The target is hypoxanthine phosphoribosyltransferase, a purine salvage enzyme, from Cytophagales. The site is mostly loops and strands toward its C-terminus, flanked by a helix from near the N-terminus.

Target sequence: MESSTRLLIQDKYFVPYLSEQQMRQRVQELGKQIATDYADKKPLLLCILNGSFIFAADLVRSMDTVCQVSFLKYSSYIKDKSSNQAKDLLGIQGLNENLKDRHLIVVEDIVDTGTTMDKLLKELDSHKPASIEIATCLFKPSALKFNISPKYVAFSIPNHFVIGYGLDYDNYGRHLSGIYICDEDE

Starting minibinder, 65 residues: SRPRRITDEMLDDPEKGGKFARGVVKRLPGSPEAMSDAELAAFVKRESPGFDADQLARVVRYIRQ

Predicted starting complex, target first:
Amino acid sequence: MESSTRLLIQDKYFVPYLSEQQMRQRVQELGKQIATDYADKKPLLLCILNGSFIFAADLVRSMDTVCQVSFLKYSSYIKDKSSNQAKDLLGIQGLNENLKDRHLIVVEDIVDTGTTMDKLLKELDSHKPASIEIATCLFKPSALKFNISPKYVAFSIPNHFVIGYGLDYDNYGRHLSGIYICDEDE
Amino acid sequence: SRPRRITDEMLDDPEKGGKFARGVVKRLPGSPEAMSDAELAAFVKRESPGFDADQLARVVRYIRQ
């Protein structure tokens, strides 16, 4: 079914880009692949709120292996140049599991510049896990600024602003069943 | 269009195109040497449905390098 109707959210128009069916098919494929790759490893999925909540739920339901799931928020900090002070605001919130010697899969809605992911991976590595891999619903390879290579990617997309399937504009649009692209890029 | 223009710039740059291809290789279900060009292109198309045939061929060439 082709949709020609634009959605107006705040000051921006969005058009369909990836359908619900495309999302479902790809997430099922990834879930199967992860289950195969992590057989007998009992992975701990660290699902980053808020944006990953739909992708994470669908991904986990597509996995047929023993795993643990935790949803968390990660707050990062940037050194305050004007005060010459390093601020470490919080780190990982909502994590109750011991990470040592665990096989971790960080589940994200999108990896674009990789700035937040780079900081998170360094924080997780300090806890001495057995392994860390990234499963991301969306990846913007041309926007990437860090040496990060996600192991599991549902879709690689161009540098367009997108919403849906958990991704938002001003917290709106997360409920959409597919990915919508901002029409203003054309 | 704008999406293709941005992707073409990445693929035109050997450093960026090569990095993209190495990421693809990490995600392949097996060794790229054991896969045909058509199989590699199909995998890339599944991840990147917006790529046209020329862009897919360019990625496969990077993978083979």

All structures and outcomes here are computed predictions, and none has been verified by measurement. Swaps are always on the binder, and each mutant is built on and compared with the current lead, the best design so far.

## Mutant 1: I6->M, R46->K

Together, I6->M and R46->K seem to enhance predicted affinity. Position 6, in helix 1, touches target N159 either way. K46, in helix 3, keeps the salt bridge to target E29 and adds packing against target R26, despite their like charges. Neither swap is isolated, and both carry forward.

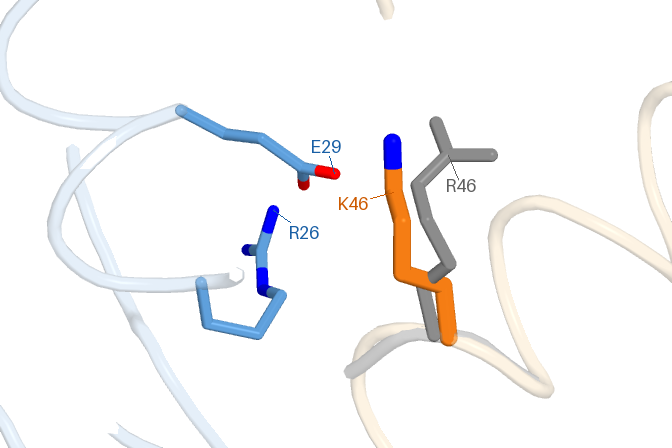
R46->K beside target R26 and E29, with the old side chain gray, the new one orange and target residues blue. These views use one predicted model apiece and draw its polar contacts as dashes; only those that persist from model to model count as bonds in the text.

## Mutant 2: E47->Q

With E47->Q, the binder is expected to bind less tightly. This helix 3 residue keeps its backbone hydrogen bond to target S156 but stops packing on target V153. The neutral amide may sit less well here than the carboxylate.

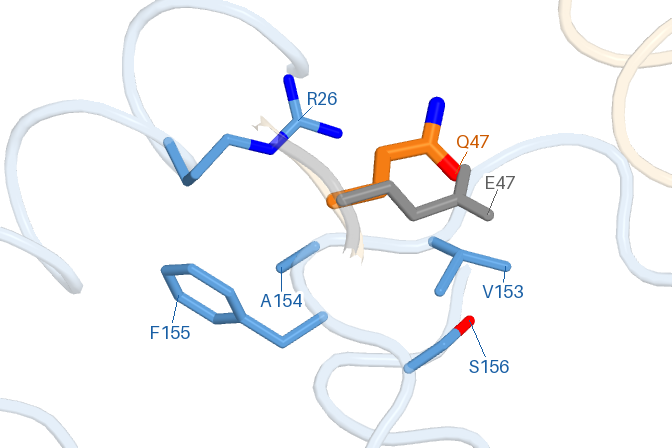
E47->Q with target R26 and V153 through S156.

## Mutant 3: F20->Y, G23->N, K26->Q, R27->K

Carrying F20->Y, G23->N, K26->Q and R27->K, the binder is predicted to bind far less readily. No reliable binding mode emerges. All four sit in helix 2, where F20 rests on target P141, G23 grazes S149, K26 pairs with E133 and R27 hydrogen-bonds to the P150 backbone. The blame can't be divided from this mutant.

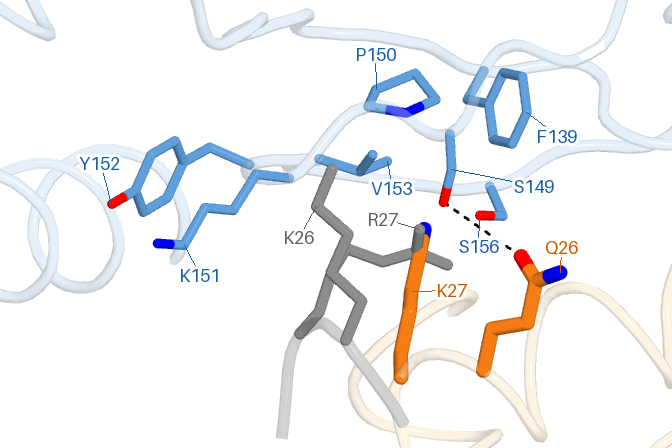
R27->K and K26->Q near target F139, S149 through V153, and S156.

## Mutant 4: R27->K

Once R27->K is made alone, the modelled grip is much looser. Lysine keeps the target P150 hydrogen bond and V153 contact but loses K151, and the binder shifts. Arginine's broad, flat guanidinium probably fits this surface in a way lysine's small tip can't.

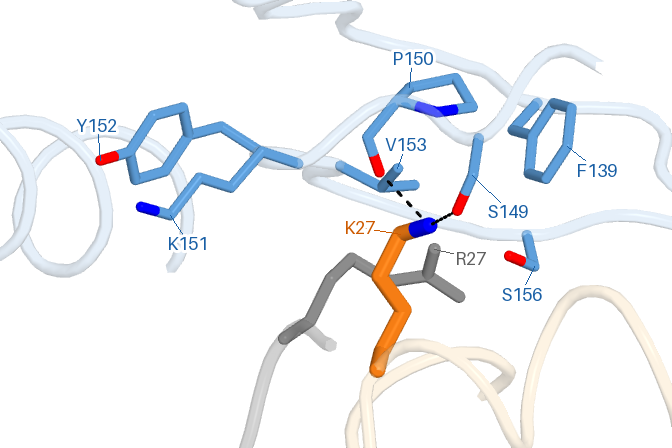
R27->K near target F139, S149 through V153, and S156.

## Mutant 5: R2->E, M6->Y, K26->Q, K46->F

R2->E, M6->Y, K26->Q and K46->F seem to diminish predicted affinity sharply. The model can't place this binder with confidence. In the lead, R2 has no stable partner and M6 touches target N159, while K26 and K46 form salt bridges to target E133 and E29. Removing both bridges while adding two bulky rings may be too much at once.

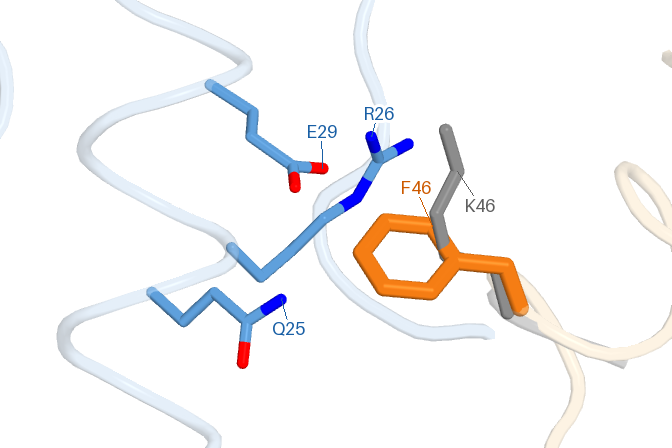
K46->F beside target Q25, R26 and E29.

## Mutant 6: S1->D, M10->L, K26->G, R27->A

With S1->D, M10->L, K26->G and R27->A, the binder is expected to bind far less tightly. Position 1 stays off the interface, and in a shifted pose position 10 trades target P141 and S142 for P158. Truncating 26 and 27 removes their hydrogen bonds and the salt bridge to target E133, plausibly the main cost.

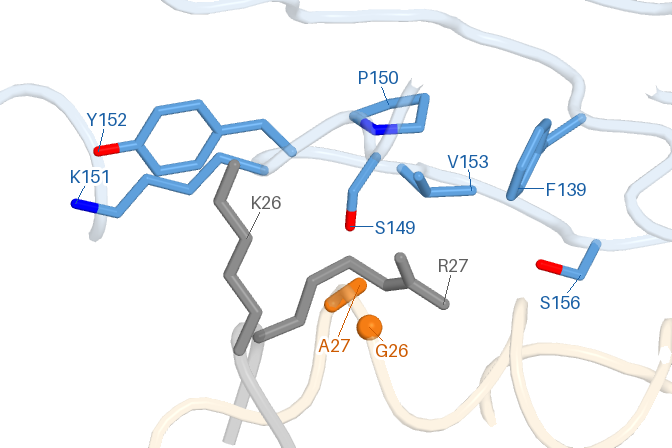
R27->A and K26->G near target F139, S149 through V153, and S156.

## Mutant 7: G23->S

Given G23->S, the binder is predicted to bind more readily. Glycine only grazes target S149, whereas serine packs against F139 and P141, probably filling a small gap beside helix 2. The binder shifts, bringing its R2 to target D185 and its P3 to I181. Its K26 loses target E133, so that bridge looks dispensable. This becomes the current lead.

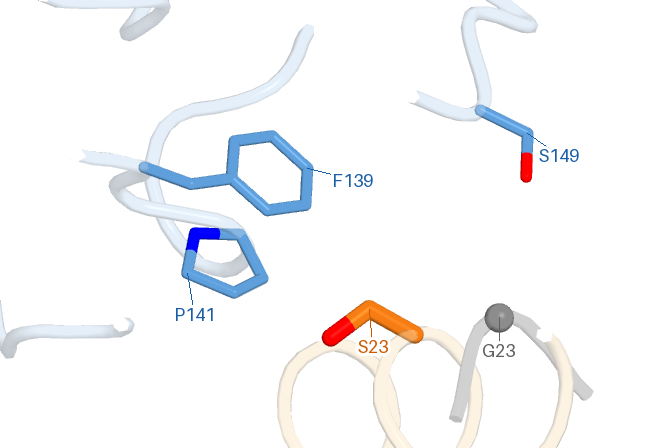
G23->S with target F139, P141 and S149.

## Mutant 8: K19->R

Once K19->R is made, the computed grip loosens greatly. This helix 2 residue still hydrogen-bonds to the target L144 backbone, but packs on L144 instead of S142. The binder's new contacts with target D185 and I181 vanish and older ones return, suggesting that the larger head group undoes the shift.

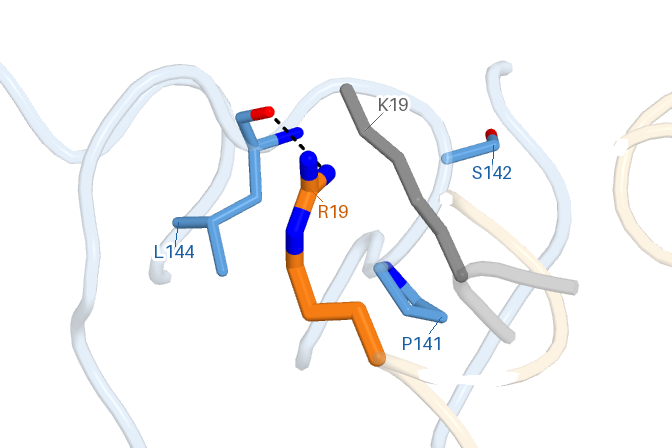
K19->R with target P141, S142 and L144.

## Mutant 9: K16->L

K16->L seems to leave predicted affinity intact. Both side chains pack on target S142 from helix 2, and L16 adds a backbone hydrogen bond to it. The charge appears unnecessary, but with no clear gain the lead keeps K16.

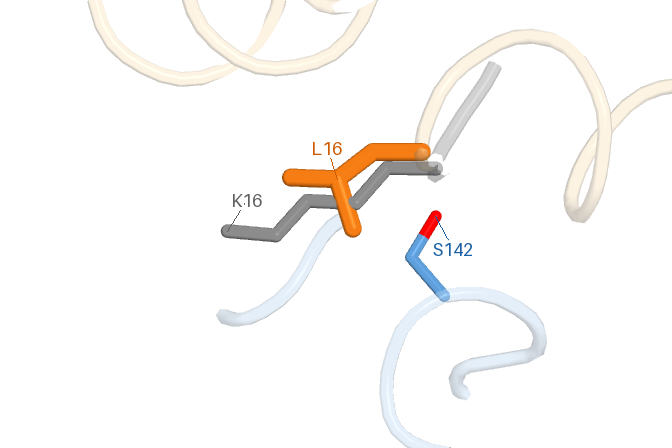
K16->L beside target S142.

## Mutant 10: R2->L, P3->A, M6->I, K46->R

With R2->L, P3->A, M6->I and K46->R, the binder is expected to bind more tightly. L2 gives up the salt bridge to target D185 and touches D183, while position 3 moves from target I181 to Y17. I6 contacts target P158, H160 and I181, where methionine reached only H160. Position 46 stays against target R26. Snugger packing by helix 1 may explain the gain, though no swap is isolated. All four enter the current lead.

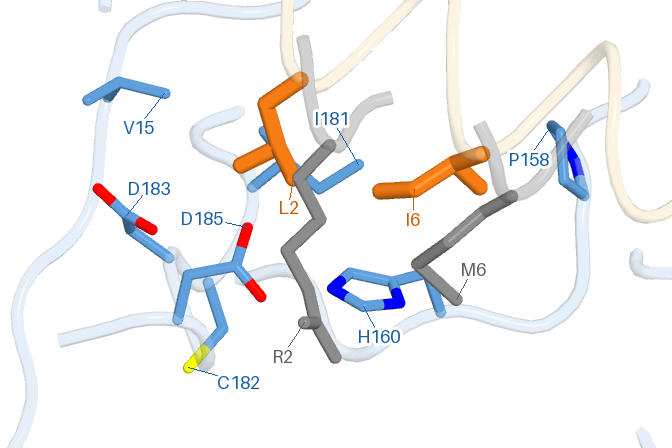
R2->L and M6->I among target V15, P158, H160, I181 through D183, and D185.

## Mutant 11: L2->F, I6->H

Bearing L2->F and I6->H, the binder is predicted to bind less readily. F2 leaves target D183 for I181, C182 and E184. H6 hydrogen-bonds to target H160 and touches N159, but loses P158 and I181. The extra contacts may not repay the loss of isoleucine's hydrophobic fit.

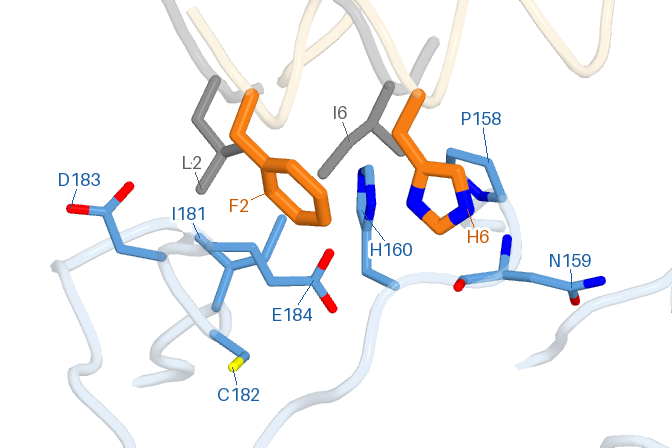
L2->F and I6->H near target P158 through H160 and I181 through E184.

## Mutant 12: M10->E

Once M10->E is made, the modelled grip is about as tight as the lead's. Methionine packs on target S142 and P158; glutamate keeps P158 and hydrogen-bonds to S142 and the N159 backbone. Binder K19 and S23 lose their links to target L144 and F139, perhaps cancelling the benefit. M10 stays.

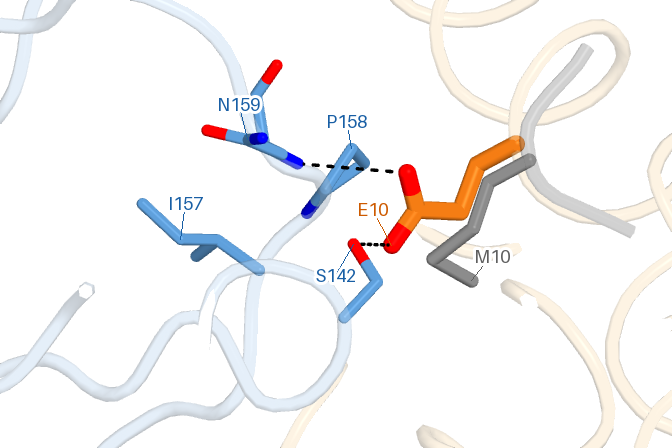
M10->E with target S142 and I157 through N159.

## Mutant 13: I6->V, K19->R, R27->G, F51->L

I6->V, K19->R, R27->G and F51->L seem to cut predicted affinity heavily. No dependable pose is found. Loop residue F51 has no steady contact to lose, but valine shortens a well-packed side chain, and glycine removes the one that meets target K151, V153 and S156. K19->R was already costly alone in an earlier lead.

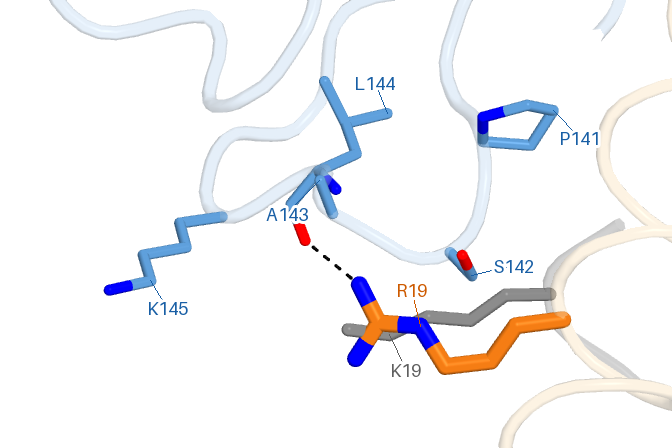
K19->R beside target P141 through K145.

## Mutant 14: T7->Q, P49->V

With T7->Q and P49->V, the binder is expected to bind much less tightly. Position 7 only brushes the target either way. In the loop after helix 3, proline rests on target L18 and F155, while valine keeps L18 and trades F155 for Y17. Losing proline's rigidity and its fit against that ring is the likelier cause.

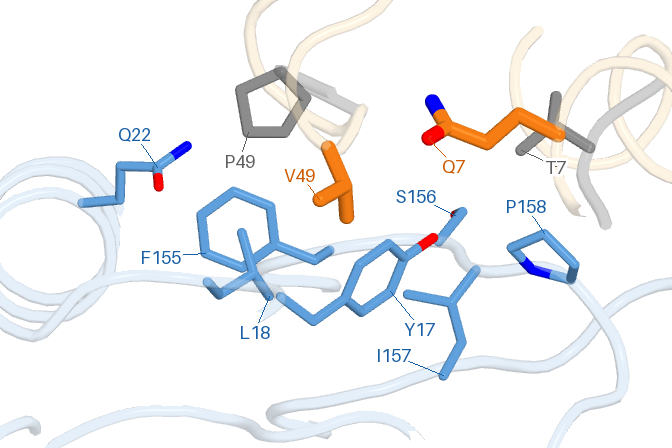
P49->V and T7->Q near target Y17, L18, Q22 and F155 through P158.

## Mutant 15: K16->R, E47->Q

Carrying K16->R and E47->Q, the binder is predicted to bind less readily. Position 16 still touches target S142. Q47 keeps the backbone pairing with target S156 but loses a second hydrogen bond to it, along with the V153 contact. That echoes mutant 2 and points toward position 47.

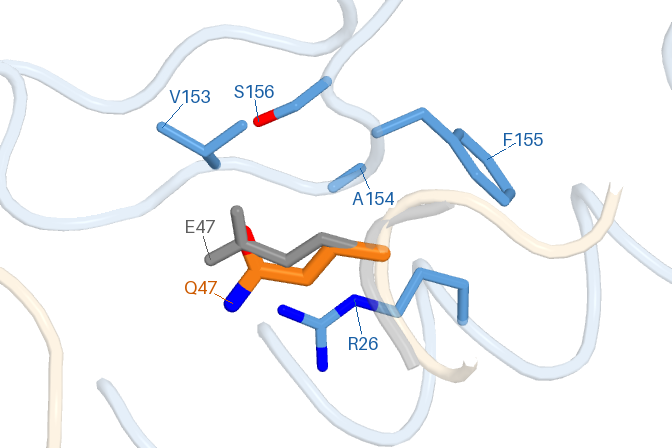
E47->Q with target R26 and V153 through S156.

## Mutant 16: S48->I

Once S48->I is made, the computed grip is far looser. This loop serine hydrogen-bonds to the target S156 backbone, while isoleucine has no hydroxyl and hardly reaches that residue. Its bulk probably also disturbs the fit, since binder M10, S23 and R46 each lose a contact.

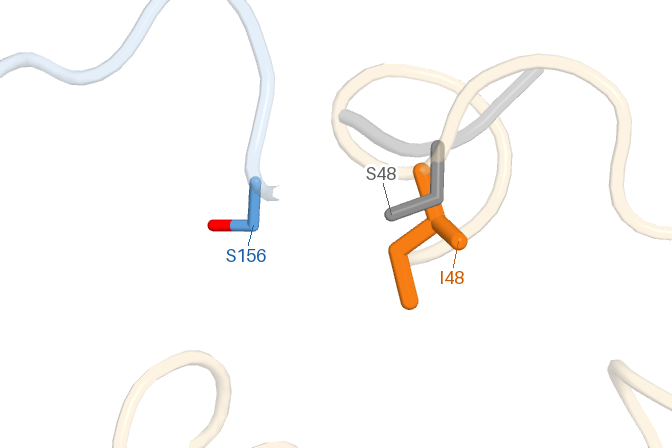
S48->I beside target S156.

## What this target wants

The best design is mutant 10, predicted to bind far better than the start, with a confidently modelled interface. Its net swaps are R2->L, P3->A and G23->S.

Final sequence: SLARRITDEMLDDPEKGGKFARSVVKRLPGSPEAMSDAELAAFVKRESPGFDADQLARVVRYIRQ

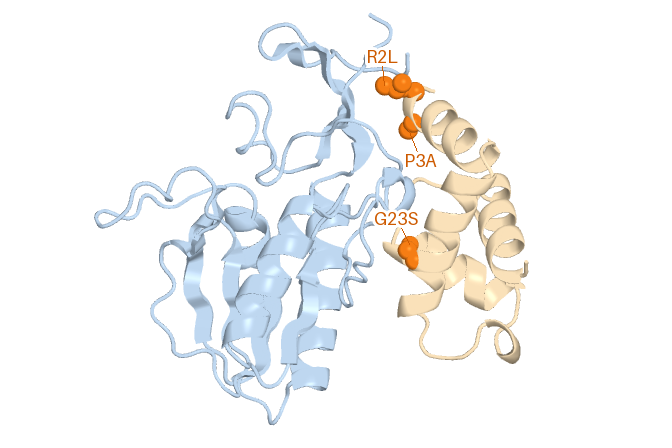
The final complex, target pale blue and binder pale orange, with side chains that differ from the start as orange spheres.

The predictions favor a polar anchor around target S156, supplied by binder R27, E47 and S48: an arginine, an acid and a small hydroxyl. Nonpolar contacts surround it, with binder I6 against target P158, H160 and I181, binder F20 against P141 and I157, and binder P49 against L18 and F155. Serine beats glycine at binder position 23, beside target F139 and P141, and lysine suits position 19, by the target L144 backbone. Binder positions 10 and 16 look more forgiving, accepting glutamate and leucine respectively.

The predictions argue against R27->K, K19->R, E47->Q and S48->I, each harmful alone, so even conservative swaps deserve caution here. Rings at binder positions 2 and 6 and replacing P49 also look unfavorable, though that evidence comes only from combined swaps.